Side-chain changes in a minibinder against outer dynein arm-docking complex subunit 4

The target, outer dynein arm-docking complex subunit 4 from Ditrysia, possibly a single domain of it: MRKKLVPVEKAICNVVAVYRERGNYLQRLEQFEKAILAYDEALRWNDSDVRSLLGRSLARAKMTHYSGALADAARAAELEPENMTALQIRAYTDYEKCTFERALVFATRGQRERRFPPNFAECARLAEET

The starting design, a 90-residue minibinder: SSSLLEKIREALSELDEDSDEAGFERMFKQLQKLFLEEFLENGPESVDKAIEKRAELFLENNSGEVSEEQVEAFKRFLQLQRDDGYEMAR

Predicted structure:
Amino acid sequence: MRKKLVPVEKAICNVVAVYRERGNYLQRLEQFEKAILAYDEALRWNDSDVRSLLGRSLARAKMTHYSGALADAARAAELEPENMTALQIRAYTDYEKCTFERALVFATRGQRERRFPPNFAECARLAEET
Amino acid sequence: SSSLLEKIREALSELDEDSDEAGFERMFKQLQKLFLEEFLENGPESVDKAIEKRAELFLENNSGEVSEEQVEAFKRFLQLQRDDGYEMAR
């Protein structure tokens, strides 16, 4: 086992984690543009870091960068098929994208109860009322 | 009291192998506050010199285990915390 690094620098040697957590921090502050830049840096070092992809996907969706958000979510789902966060981001993004007319189209696909997510049922109802 | 270099080291030392989101956030806030306070007291050149020296120490302390690109990423990280700290003053 090699010698222990100075504790402070050992944690910083993980560039991916440092920049990913900066992205998470900035996202909690709702600074989505800066968060995306931090995730970009993390993904430059590891283009398959699922947590960074999911973080960037959500931040991109918040910035109305819908195609990028969907691409990141799709890549994350490819890497971790059982990760439900990617589906949640896709649902959120699709909801934000839809017009009343498109909301009606999406609603005809959904037969979910009002359990969760309630957005599909509510979206269909709102589109029908216009 | 403590030099800026030592205060930066102390802020970074809050991280360990098992740090969670809260640990990283505390470190970010500490660095941002530290750089803003130093800027207000001694001006921007003092902050920038400390960042340069901290990056040099990072390389020295980890020679053979970090690349030049990682050293630049570390330096860039400190510069981003500096900028965030300055934004707080606006």

The site was mostly helical. The target's Ile12, Cys13, Val15, Val18, Tyr19, Tyr25 and Trp45 offered nonpolar surface among charged residues such as Glu9, Lys10, Arg22 and Arg28, and the binder met it mainly with helices 2, 3 and 4. All structures and outcomes here were computed, with each design judged at its predicted interface, and none was measured. Changes were made to the binder, and each design was built on and compared with the incumbent, the best design up to that point.

N61D, in helix 3, left predicted binding about unchanged. The binder's Asn61 had only grazed the target's Glu9, and aspartate put a like charge near it. Any repulsion apparently mattered little at so marginal a contact, and the starting design remained the incumbent.

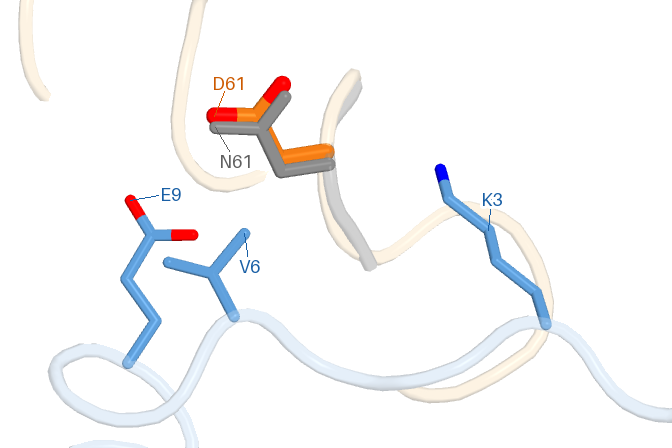
N61D near the target's Lys3, Val6 and Glu9, with the old side chain gray, the new one orange and target residues blue. Each close-up shows one of several predicted models, with close polar atoms joined by dashes; the text counts only contacts that most of the models share.

L15I, in the loop after helix 1, was predicted to be tolerated. Leucine had brushed the target's Pro7 and Ile12, whereas isoleucine rested against Ala11. Elsewhere the binder's Asp84 lost its salt bridge to the target's Lys34. With no net gain, leucine stayed.

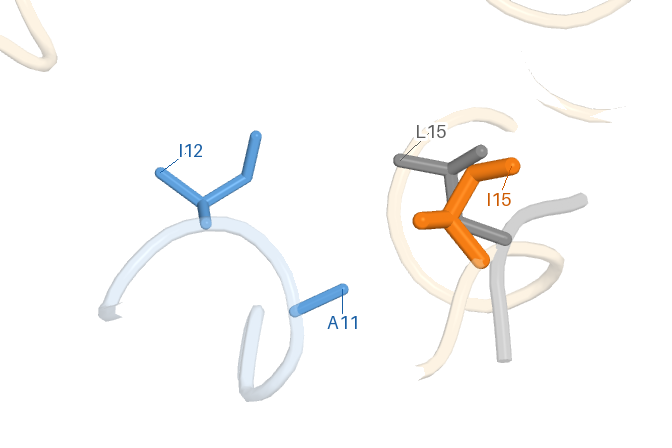
L15I with the target's Ala11 and Ile12.

E25I in helix 2 and A73D in helix 4 together ranked far lower and were dropped. Isoleucine still lay against the target's Tyr25 but could not keep glutamate's salt bridge to Arg28. Ala73 had fitted against the target's Val15 and Trp45; aspartate kept those contacts and hydrogen-bonded to Tyr19, but brought a negative charge close to Glu41. The backbone of the binder's Phe77 also lost its hydrogen bond to Tyr19. Either change could have caused the fall.

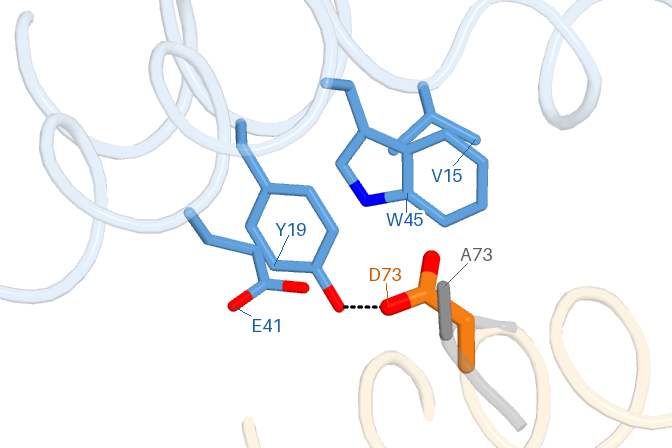
A73D among the target's Val15, Tyr19, Glu41 and Trp45.

F28L, in helix 2, sharply reduced predicted binding. The binder's Phe28 had spanned the target's Glu21, Arg22 and Tyr25, while leucine reached only Tyr25. Long charged side chains have nonpolar stems on which a flat ring can rest, and the smaller, branched leucine probably could not cover them. Phenylalanine was retained.

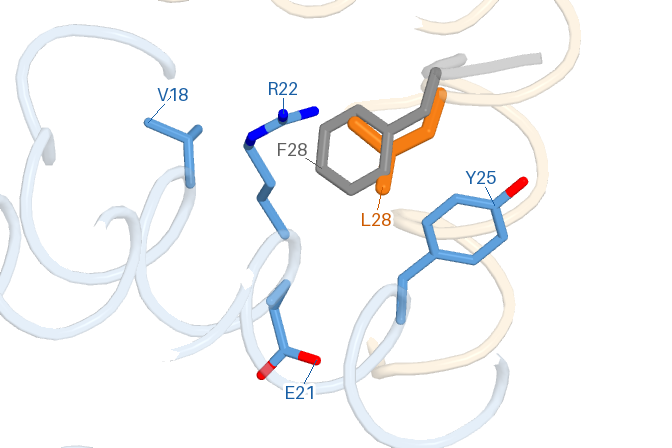
F28L facing the target's Val18, Glu21, Arg22 and Tyr25.

F24G with A73K was predicted to be severely damaging, and the pair was rejected. The binder could no longer be placed reliably on the target, so the new contacts were unknown. Glycine removed the helix 2 ring that had covered the target's Val18 and Glu21, and it tends to destabilize helices. Lysine put a long, charged chain where alanine had sat against Val15 and Trp45. Their separate effects could not be told apart.

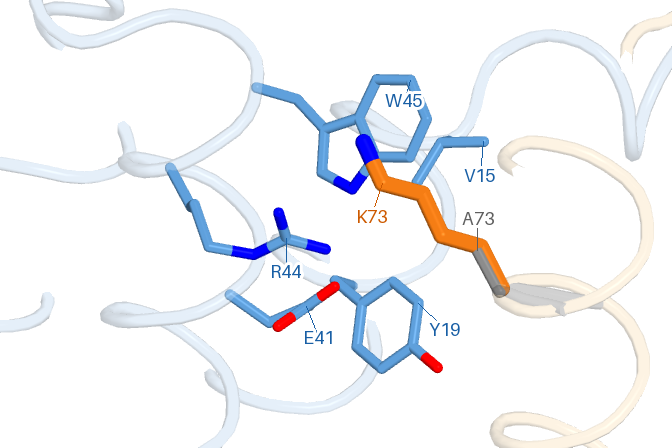
A73K, laid onto the earlier design's pose, with the target's Val15, Tyr19, Glu41, Arg44 and Trp45.

F74Y, in helix 4, ranked about level with the incumbent and was not adopted. Both rings leaned on the target's Ile12, and the added hydroxyl found no partner on the target.

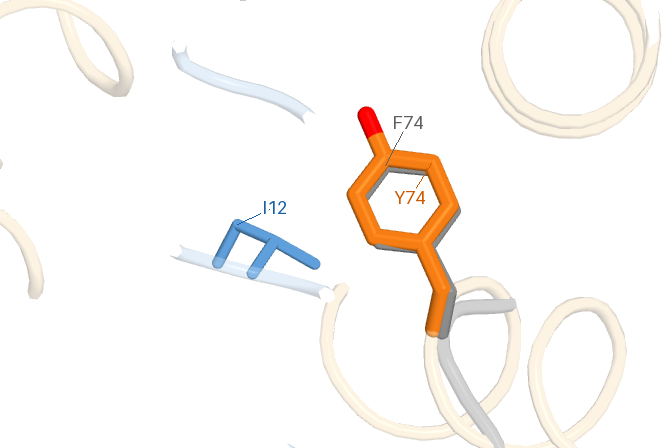
F74Y beside the target's Ile12.

V66M, in the loop before helix 4, improved predicted binding. Valine had scarcely reached the target's Cys13, but methionine settled against both Ile12 and Cys13. Its longer, flexible side chain probably closed a gap over this nonpolar patch. This design became the incumbent.

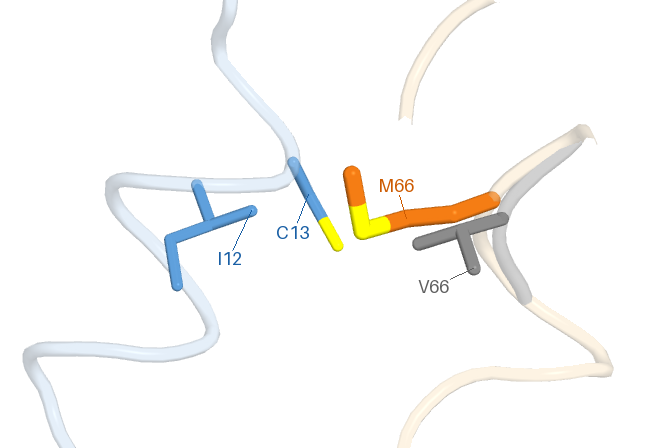
V66M with the target's Ile12 and Cys13.

Combining F24A and F28Y in helix 2 gave a design that ranked far lower, with no dependable binding arrangement. In the incumbent, Phe24 covered the target's Ala17, Val18 and Glu21, and Phe28 continued across Arg22 and Tyr25. Alanine stripped away one ring while tyrosine added a hydroxyl to the other. The pair was discarded without showing whether Tyr28 alone would have been tolerated.

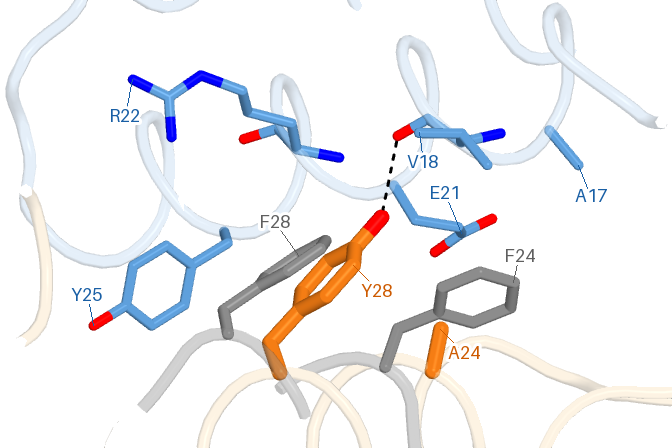
F24A and F28Y with the target's Ala17, Val18, Glu21, Arg22 and Tyr25.

When F28L was paired with E65D, at the end of helix 3, predicted binding was greatly reduced. Leu28 again held only the target's Tyr25, and the binder's Phe24 and Leu12 lost touch with the target's Ala17 and Val8, respectively. Neither acid at position 65 made a lasting target contact. Since F28L alone had caused a large fall, it was the likely cause here, and neither change was kept.

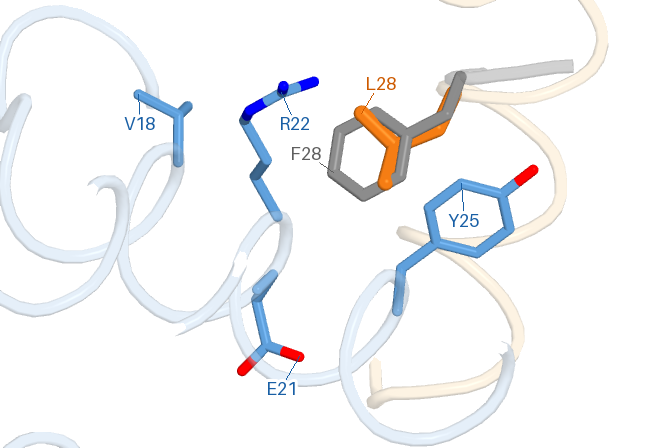
F28L with the target's Val18, Glu21, Arg22 and Tyr25.

F74Y, now on the Met66 background, made no real difference to the ranking. Tyrosine preserved the contact with the target's Ile12, though the binder's Leu12 slipped off the target's Val8. The ring seemed to serve equally well with or without a hydroxyl, and Phe74 stayed.

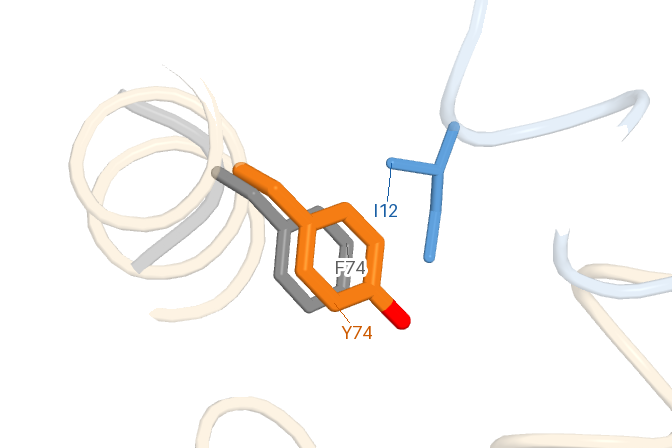
F74Y against the target's Ile12.

F77M, in helix 4, was predicted to be tolerated. Methionine kept phenylalanine's contacts with the target's Val18 and Tyr19 and extended to Arg22, while the backbone hydrogen bond to Tyr19 survived. Nonpolar bulk, aromatic or not, appeared to suffice here. The incumbent stood.

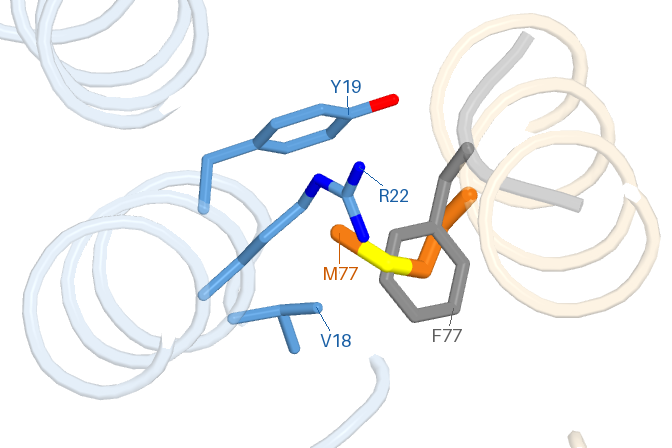
F77M with the target's Val18, Tyr19 and Arg22.

With R76K, also in helix 4, predicted binding was essentially unchanged. Lysine took over arginine's salt bridge to the target's Glu41, suggesting that either positive side chain could do the job. Arg76 remained.

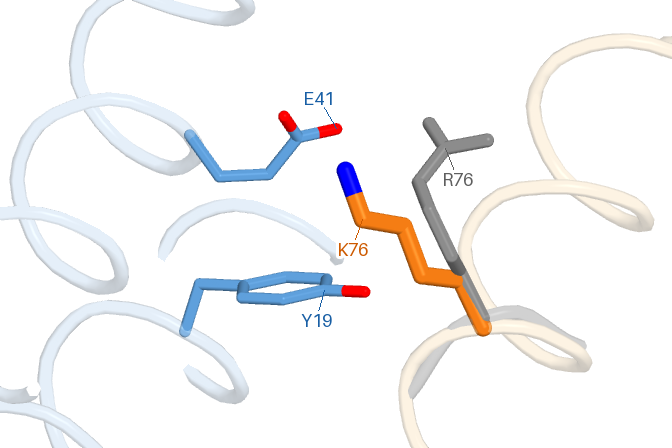
R76K near the target's Tyr19 and Glu41.

F28D ranked far below the incumbent and was rejected. Aspartate only skimmed the target's Tyr25 and lost the ring's contacts with Glu21 and Arg22. The binder's Phe24 moved from the target's Ala17 and Val18 toward Arg22 and Tyr25, the surface Phe28 had covered. A short acid, like leucine before it, seemed unable to replace that broad face, even with the positive Arg22 nearby.

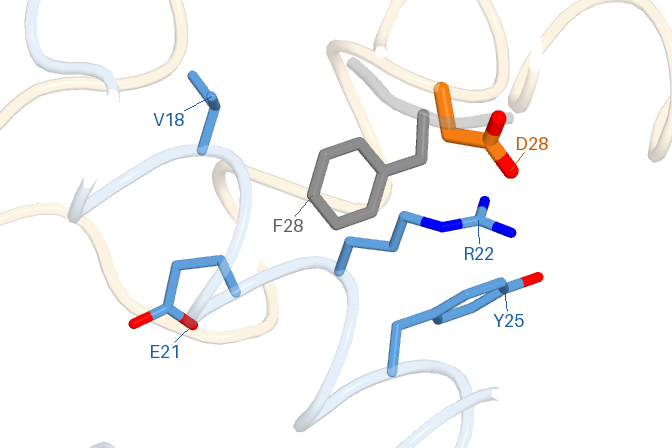
F28D facing the target's Val18, Glu21, Arg22 and Tyr25.

E69D, early in helix 4, had no appreciable effect on predicted binding and was not kept. Both acids lay against the target's Trp45. Glu69 had bridged to the target's Arg44 in the starting design but no longer did in the incumbent, so shortening it may have had little to cost.

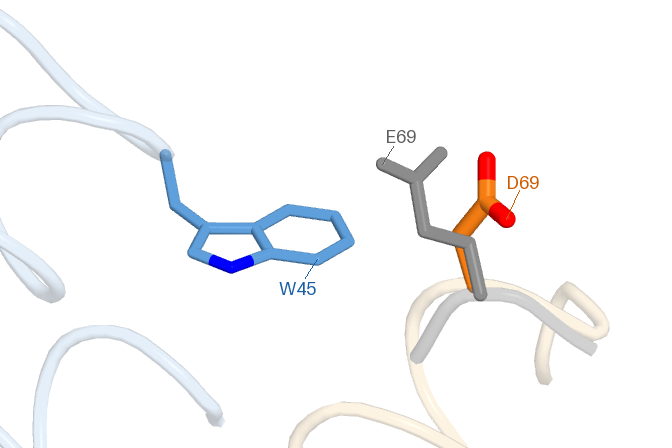
E69D beside the target's Trp45.

L80E, farther along helix 4, ranked about the same. Leucine had rested on the target's Arg22; glutamate kept that contact, added a salt bridge to it, and touched and hydrogen-bonded to Tyr19. The cost of taking a charge out of water may have offset these gains. Leu80 stayed.

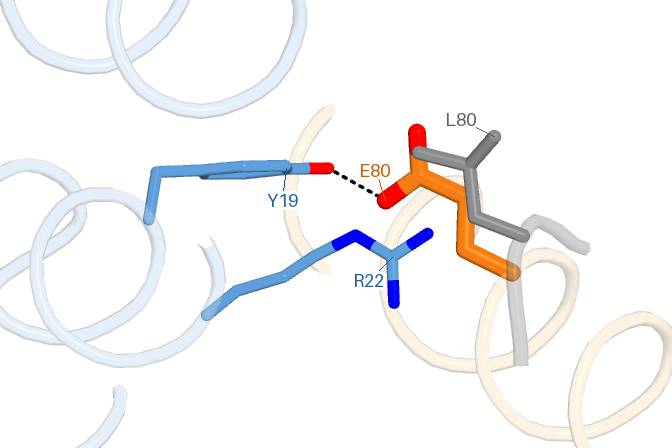
L80E with the target's Tyr19 and Arg22.

L12E in helix 1, together with E65Y, was predicted to be advantageous. Glu12 made only glancing contact with the target's Val8, where leucine had sat closely, and position 65 still had no persistent target contact. Elsewhere, the binder's Leu15 and Met27 came onto the target's Ile12, and its Phe58 onto Cys13. Closer packing around that patch may have helped, but the changed residues' own contacts did not explain the gain, and neither could be credited alone. Both were carried into the new incumbent.

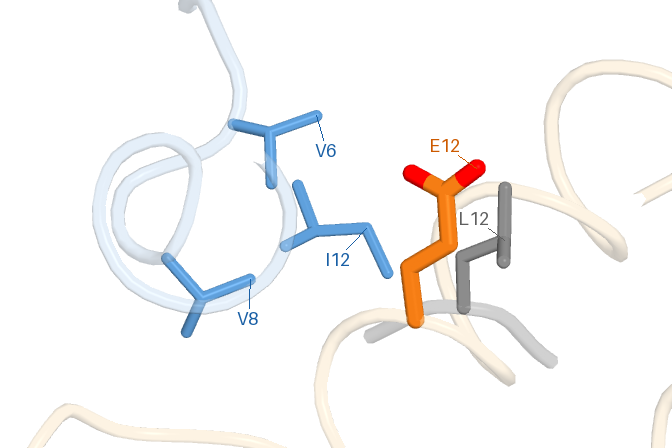
L12E near the target's Val6, Val8 and Ile12.

R54F and F58Y, both in helix 3, together reduced predicted binding by a large margin. Position 54 had no stable target contact before or after. Phe58 had covered the target's Ile12 and Cys13, whereas tyrosine hydrogen-bonded to Asn14 and the binder shifted on the target. The binder's Leu15 left Ile12, its Glu17 lost the salt bridge to Lys10, and its Glu25 came close to the like-charged target Glu21. The hydroxyl may have favored this displaced arrangement, but it was not tested without R54F. Both changes were dropped.

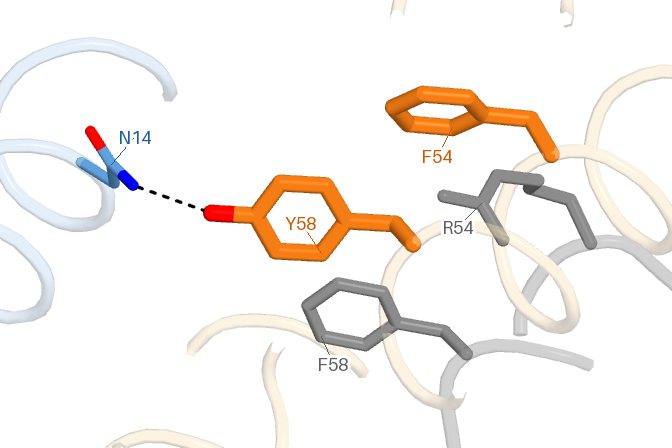
R54F and F58Y with the target's Asn14, the old binder laid onto the new pose.

N61D, made on this incumbent, again left predicted binding about where it was. Asparagine had lightly brushed the target's Arg2, Leu5 and Glu9, and aspartate made no consistent contact. The binder's Asn62 lost its hydrogen bond to Glu9, and its Glu17 the salt bridge to Lys10, with no evident penalty. Asn61 was retained.

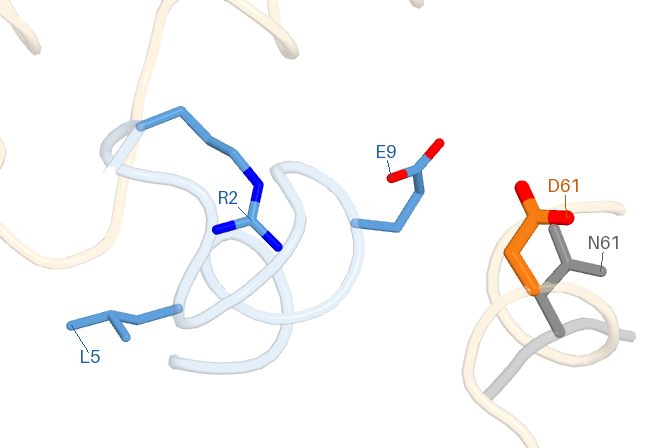
N61D near the target's Arg2, Leu5 and Glu9.

The best design overall carried L12E, E65Y and V66M, ranked higher than the start and had a confidently predicted interface. Its sequence was: SSSLLEKIREAESELDEDSDEAGFERMFKQLQKLFLEEFLENGPESVDKAIEKRAELFLENNSGYMSEEQVEAFKRFLQLQRDDGYEMAR

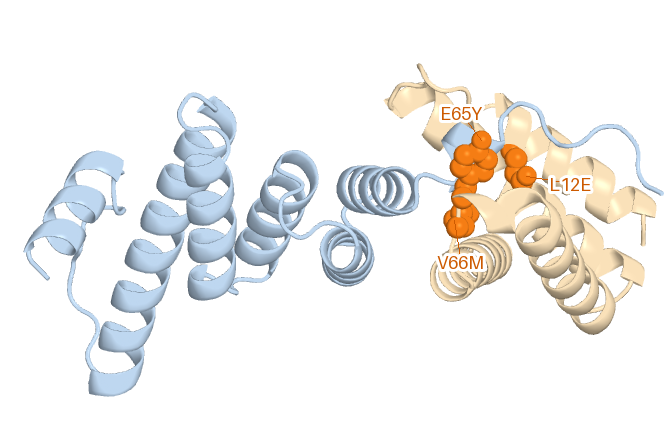
The whole final complex, with the target pale blue, the binder pale orange and the side chains that differ from the start as orange spheres.

For this target, the predictions favored broad nonpolar coverage of two areas. Over the target's Ala17, Val18, Glu21, Arg22 and Tyr25, they favored the binder's Phe24 and Phe28. The evidence was firmest for Phe28, where leucine or aspartate alone was very damaging; Phe24 was replaced only alongside other changes. Around the target's Ile12 and Cys13, they favored a long hydrophobic side chain at binder position 66, where methionine gave the only gain traced to a single change. The binder's Leu15, Met27, Phe58 and Phe74 completed that cluster, and Glu12 and Tyr65 were favored as a pair.

Binder helix 4 allowed more latitude: either acid at 69, phenylalanine or tyrosine at 74, either arginine or lysine at 76, phenylalanine or methionine at 77, and leucine or glutamate at 80. Adding polar contacts there brought no predicted gain. The predictions argued against shrinking Phe28 and, less certainly because the changes came in pairs, against shrinking Phe24, putting a charge in place of Ala73 beside the target's Trp45, removing the binder's Glu25 salt bridge to the target's Arg28, or combining R54F with F58Y.